The starting design was an 83-residue minibinder that sat against translation initiation factor 2 subunit beta, mainly through its N-terminal loop and second helix. All structures and binding effects here were computed, and none was measured.

Target: MKSYEDMLKEAEENLPQNSEKNDRLEIPKPEIQIQGNQTFITNFEEIVSVMRRDPRHFAKFLFRELAKPGHIDGKRLMLQGKVFPKLVEKKLESYIKEFLYCNECNRPDTKLVKEGRIMLMICEACGSKKAVRNI

Starting design: NNNHHYGFPGLPPLEQVERMAQFALNALDRGDLKEAEIRADDAIWFAEFLLEHADLSRRERREIRRAKRSLERLWDRIDRALQ

Co-folded model of the target and the binder:
């Protein structure tokens, strides 16, 4: 007689492997330079491009989460103040969880669409269409 | 042309909001309603950022809230024109 745990393992092994087509996004780690009282994310454009998100949306998230104003400067982001790289990495992870991955099916096949002042996440994998918080 | 500033260190808080609002007004003068919408939204966002994180006096808070409401009315008009 198979144990409950054995039955779960067999079920997991028999699940279809439909996500092997590289659905996982490989998001670069932030590259940080601190110069005086300013912090630069030098690969900001690359990060935003891989996420396929609006650079202003991600910049505003960082400004608010870090409580530092700044600006987008070509390919990089400037933050007014010194910010440790590990903190920027943490905030990037938080952004990915909240604004990139679908809350219903946890797939990254999502886009953000603005309807008036409401931001909606639309998941093309499961069809979820739900509001996300405004940044 | 690719610089999006969120803050102007050294300026009083209201003047920072007003400078960001001027980008929206300049876009309106050019007839660029899509850019005007983006710039007005940024100015509103920055006003909210200041209310949340800046060390503002009572008077400065009132001024920023008033400017934010004016910008929200402007944004609504731009949005309706884009429909």
């Amino acid at each position: 007689m198979k144990s409950y745990e054995d039955m779960l393992k067999e079920a997991e092994e028999n699940l279809p492997q439909n996500s092997e087509k590289n659905d996982r996004l490989e998001i670069p780690k932030p590259e940080i330079q601190i110069q005086g009282n300013q912090t630069f994310i030098t690969n900001f454009e690359e990060i935003v491009s891989v996420m396929r998100r609006d650079p202003r949306h991600f910049a505003k998230f960082l400004f608010r989460e870090l409580a530092k104003p700044g600006h987008i400067d070509g390919k990089r982001l400037m933050l007014q103040g010194k910010v440790f790289p590990k903190l920027v990495e943490k905030k990037l992870e938080s952004y990915i969880k909240e604004f990139l991955y679908c809350n219903e099916c946890n797939r990254p096949d999502t886009k953000l669409v603005k309807e008036g002042r409401i931001m909606l996440m639309i998941c093309e994998a499961c069809g979820s269409k739900k509001a996300v918080r405004n940044i | 042309n690719n610089n999006h500033h969120y803050g102007f260190p050294g300026l009083p808080p209201l003047e920072q909001v007003e400078r960001m609002a001027q980008f929206a007004l300049n876009a309106l003068d050019r007839g660029d309603l899509k850019e005007a919408e983006i710039r007005a939204d940024d100015a509103i966002w920055f006003a909210e950022f200041l209310l949340e994180h800046a060390d503002l006096s009572r008077r400065e808070r009132r001024e920023i809230r008033r400017a934010k409401r004016s910008l929200e009315r402007l944004w609504d008009r731009i949005d309706r024109a884009l429909q």

In the binder's loop, H4 and Y6 made backbone hydrogen bonds with target strand residues I72 and G70. Its second helix laid W45 and F49 against a target helix, with acidic side chains meeting the target's K60, R64 and K114. From the third helix, W75 reached target G116 and R117. Each candidate was compared with the parent, the best design up to that point.

The first candidate carried F49M, replacing a ring that lay against target F63, R64, A67, K68 and P69. With this substitution, predicted binding weakened sharply. The methionine kept no lasting contact, and binder E52, H53 and W75 each lost an interaction. A flexible chain probably could not replace the broad, rigid ring.

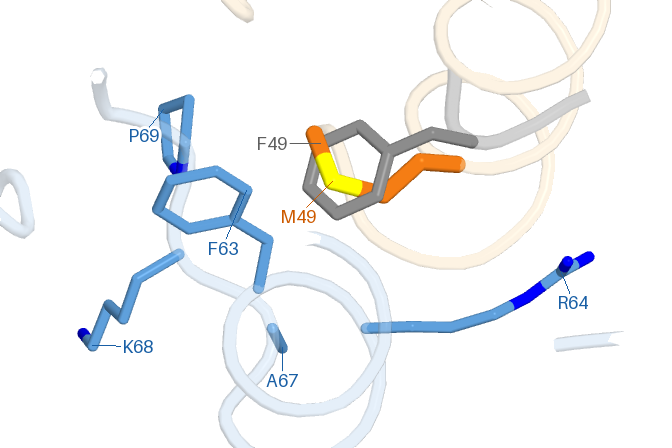
F49M beside target F63, R64, A67, K68 and P69, with the old side chain gray, the new one orange and target residues blue. These views use one predicted model apiece and draw its polar contacts as dashes; only those that persist from model to model count as bonds in the text.

F8K changed a loop residue that had no persistent contact with the target. The modelled complex was looser than the parent's. The lysine made no contact either, and binder I38 came away from target R56. The cause may have been indirect, such as a change in loop shape.

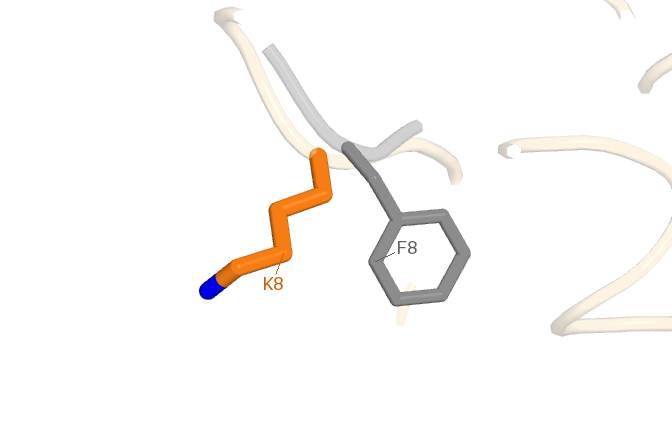
F8K, with no target residue near enough to draw.

E37I, D41Q and F49L came together. E37 had grazed target K114, D41 had formed salt bridges with target K60 and K114, and F49 had covered the patch around target F63. This set was predicted to make a far poorer binder. It could not be placed reliably on the target. Losing both acids and the ring may have mattered, but their effects could not be separated.

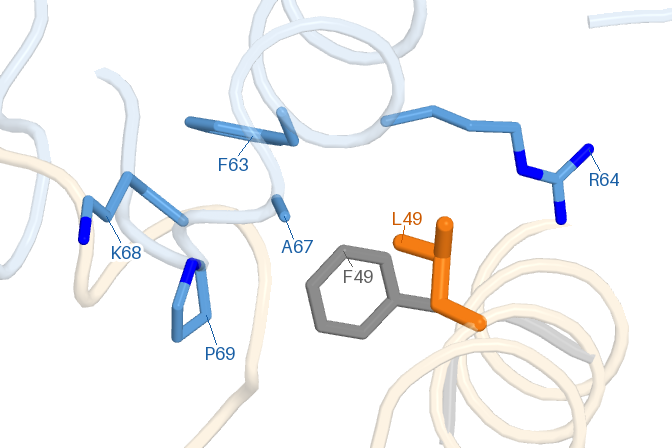
F49L overlaid on the parent's pose, near target F63, R64, A67, K68 and P69.

Another candidate combined G7Y, I44T and W75Y. G7 had made no lasting contact, I44 had brushed target R117, and W75 had rested on target G116 and R117. With these substitutions, binding was expected to be better, and this became the parent. Y7 lay across target P69, G70, M78 and Q80, Y75 added a hydrogen bond to the target's G116 backbone, and T44 stayed clear. The added contacts plausibly outweighed those lost by binder P9, D41 and E48, though no substitution could be credited alone.

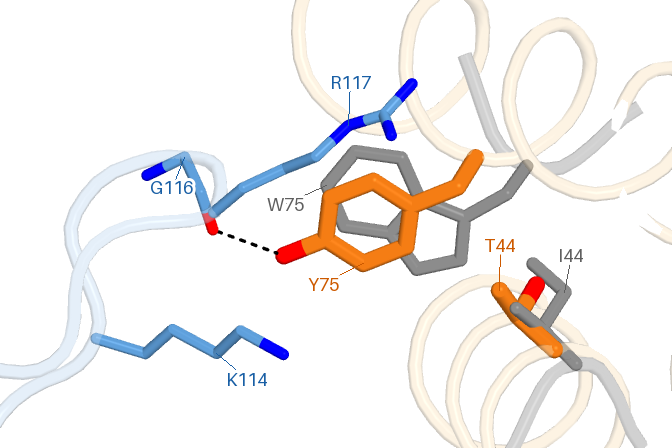
W75Y and I44T near target K114, G116 and R117.

I38Q put an amide where isoleucine had leaned on target R56. With it applied, computed binding was roughly maintained. Glutamine still lay against the arginine and also hydrogen-bonded to it, suggesting that the site tolerated a polar group. The parent was kept.

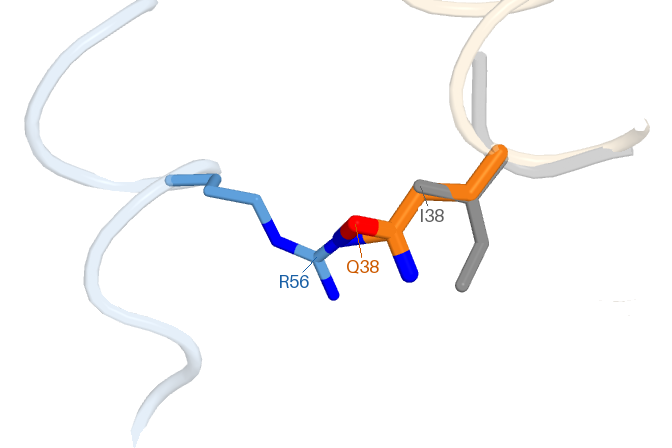
I38Q beside target R56.

E52I, Y75F and D79S altered a salt bridge to target R64, the tyrosine on target G116 and R117, and a marginal contact with target G116, respectively. Together they were predicted to reduce affinity. I52 only skimmed R64, F75 kept R117 but lacked the hydroxyl for hydrogen bonding, and S79 made no contact. The lost polar interactions were a likely cause, with individual shares unknown.

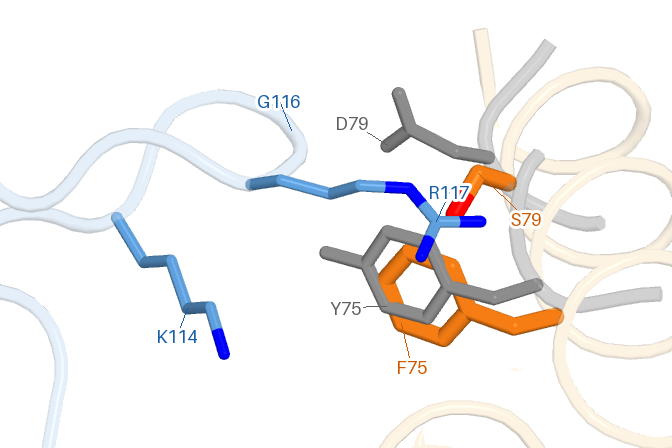
Y75F and D79S near target K114, G116 and R117.

W45D replaced a tryptophan that lay against target K60, F63 and I135 and hydrogen-bonded to the I135 backbone. Predicted binding fell steeply, and no dependable binding position emerged. Despite the positive charges nearby, a small acid presumably could not stand in for the indole's nonpolar surface and hydrogen-bond donor.

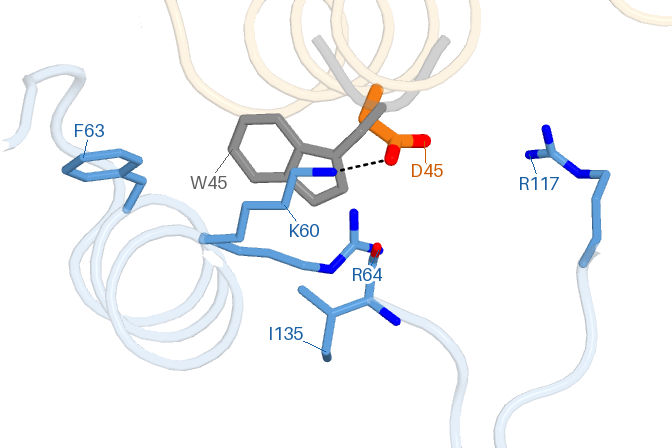
W45D among target K60, F63, R64, R117 and I135.

Y75A trimmed the tyrosine that met target G116 and R117. The resulting complex was modelled as looser than the parent's. Alanine did not reach the target, and binder E72 stopped resting against target R117. The methyl group apparently offered nothing to offset those losses.

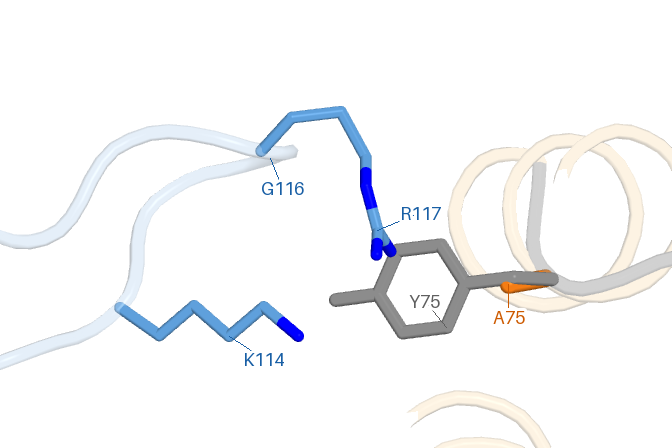
Y75A near target K114, G116 and R117.

E72D shortened an acid that lay against target R117 and formed a salt bridge with it. This was predicted to leave the binder essentially unchanged. Aspartate kept both interactions and added a backbone-involving hydrogen bond to R117, while binder D41 regained target K60. Either acid seemed adequate, and the parent stayed.

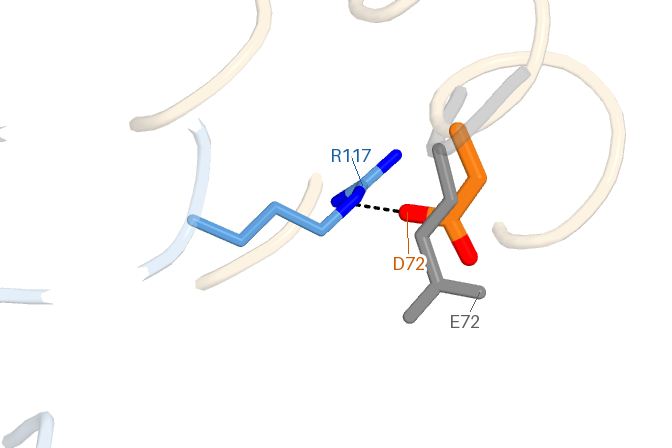
E72D beside target R117.

Y7H, W45M and E52Y changed the tyrosine over target P69, G70, M78 and Q80, the tryptophan against target K60, F63 and I135, and the acid paired with target R64. Binding was expected to be much poorer, and the binder's placement became uncertain. Losing W45 was a plausible cause, given W45D, but this candidate did not isolate it.

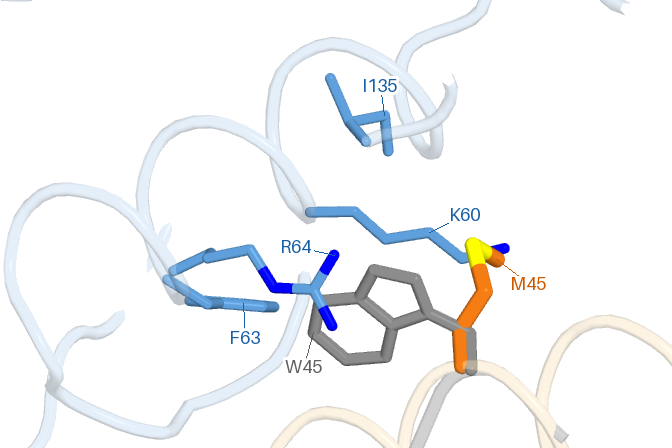
W45M overlaid on the parent's pose, near target K60, F63, R64 and I135.

Y75E exchanged the ring on target G116 and R117 for an acid. Modelled binding stayed at about the parent's level, and the substitution was not retained. As with alanine, the direct contacts vanished and binder E72 no longer rested against target R117. Here, however, binder D41 and D42 gained salt bridges to target K60 and R56, respectively. These, or general attraction to a basic surface, may have compensated.

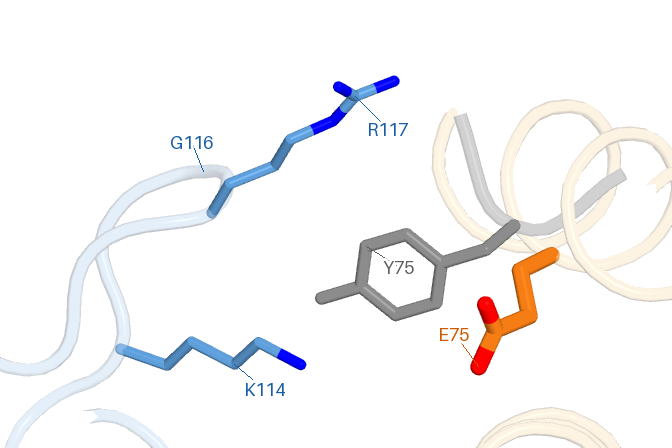
Y75E near target K114, G116 and R117.

I38M changed the isoleucine against target R56. It was predicted to enhance affinity, and this candidate became the parent. Methionine touched the same arginine, so the contacts alone did not explain the gain. Its longer, unbranched chain may have fitted the arginine's aliphatic stem better than isoleucine or the more polar glutamine.

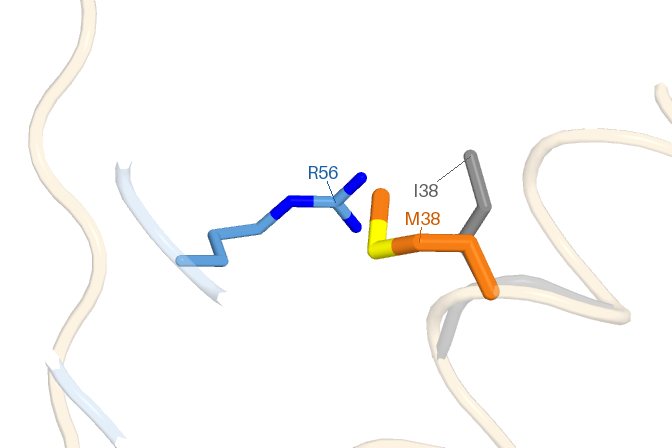
I38M beside target R56.

Q16F changed a first-helix residue with no lasting target contact. Computed binding weakened greatly. The phenylalanine also stayed away from the target, so the contacts offered no explanation.

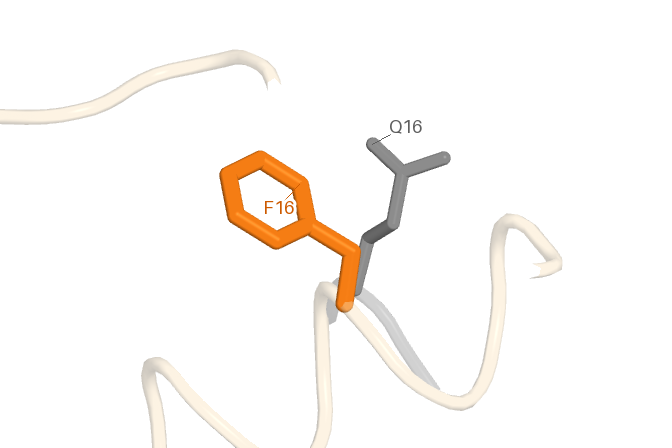
Q16F, with no target residue near enough to draw.

G10N added a side chain at a loop position that did not engage the target. The predicted complex was about as tight as the parent's. Asparagine made no contact either, and the loop apparently accommodated it. The parent was kept.

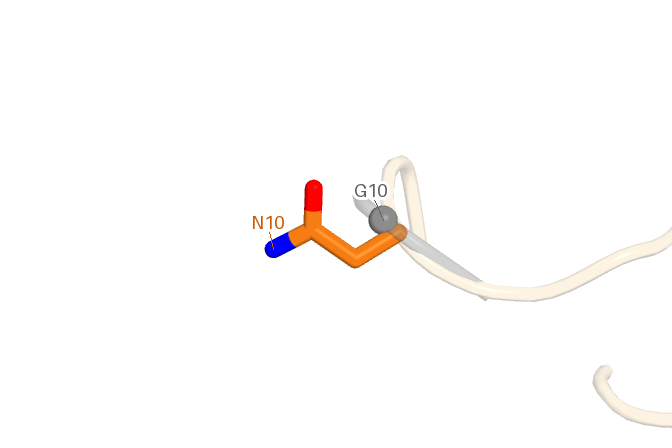
G10N, with no target residue near enough to draw.

M38Q, D41E and W45D replaced the methionine on target R56, the acid paired with target K114, and the tryptophan against target K60, F63, R64 and I135. The combination was predicted to give a far poorer binder, with no reliable placement. W45D had done similar damage alone and was probably sufficient, leaving the effect of D41E unknown.

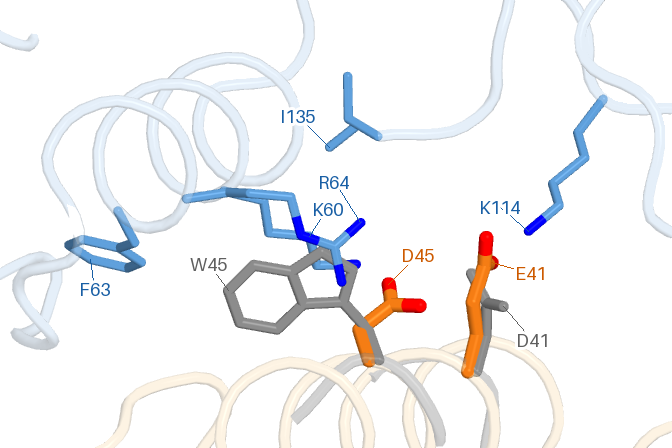
W45D and D41E overlaid on the parent's pose, near target K60, F63, R64, K114 and I135.

D42S changed an aspartate that formed a salt bridge with target K60. Binding was expected to be far poorer, and the modelled arrangement was no longer trustworthy. Serine is short and neutral, so the result suggested that this charge pair helped anchor the second helix.

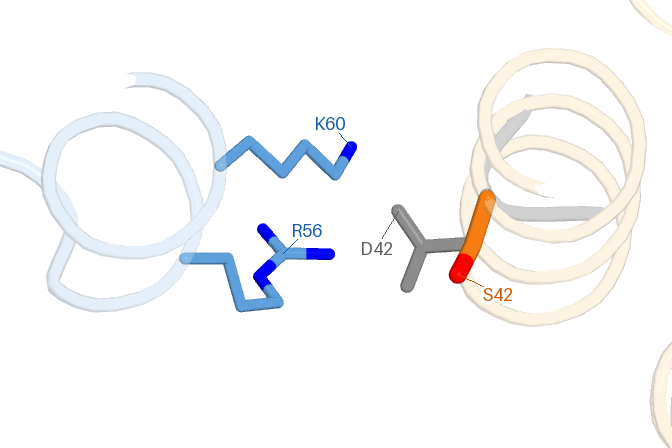
D42S overlaid on the parent's pose, near target R56 and K60.

The best design overall carried G7Y, I38M, I44T and W75Y. It was predicted to bind far better than the start, with a confidently modelled interface.

Final design: NNNHHYYFPGLPPLEQVERMAQFALNALDRGDLKEAEMRADDATWFAEFLLEHADLSRRERREIRRAKRSLERLYDRIDRALQ

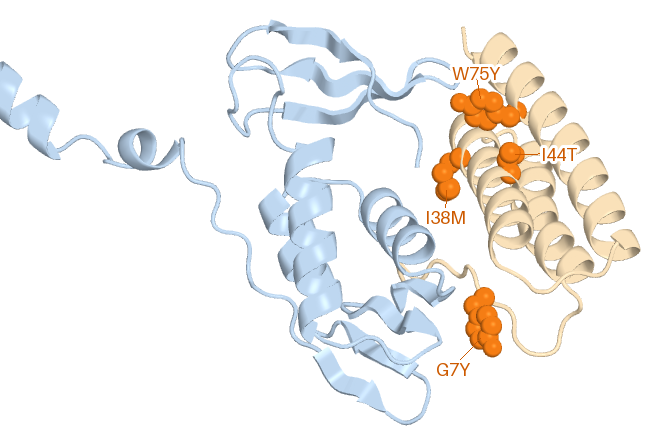
The final complex, with the target pale blue, the binder pale orange and side chains that differ from the start as orange spheres.

For this target, the predictions favored large aromatics supported by acids. Binder W45 and F49 covered the area around target F63 and R64, and D42 paired with target K60. Every candidate that replaced any of these fared far worse. Binder D41 and E52 also met target K114 and R64, though neither was changed alone. The binder's loop bonded to the target's strand backbone, with Y7 lying over target P69, G70 and Q80.

Methionine was the best residue tried at binder position 38, against target R56. Near target R117, position 72 accepted either acid, and position 75 did comparably with tyrosine or glutamate but worse with alanine. The predictions argued against removing the central rings, neutralizing D42, or assuming that residues without target contacts, such as binder F8 and Q16, were free to change.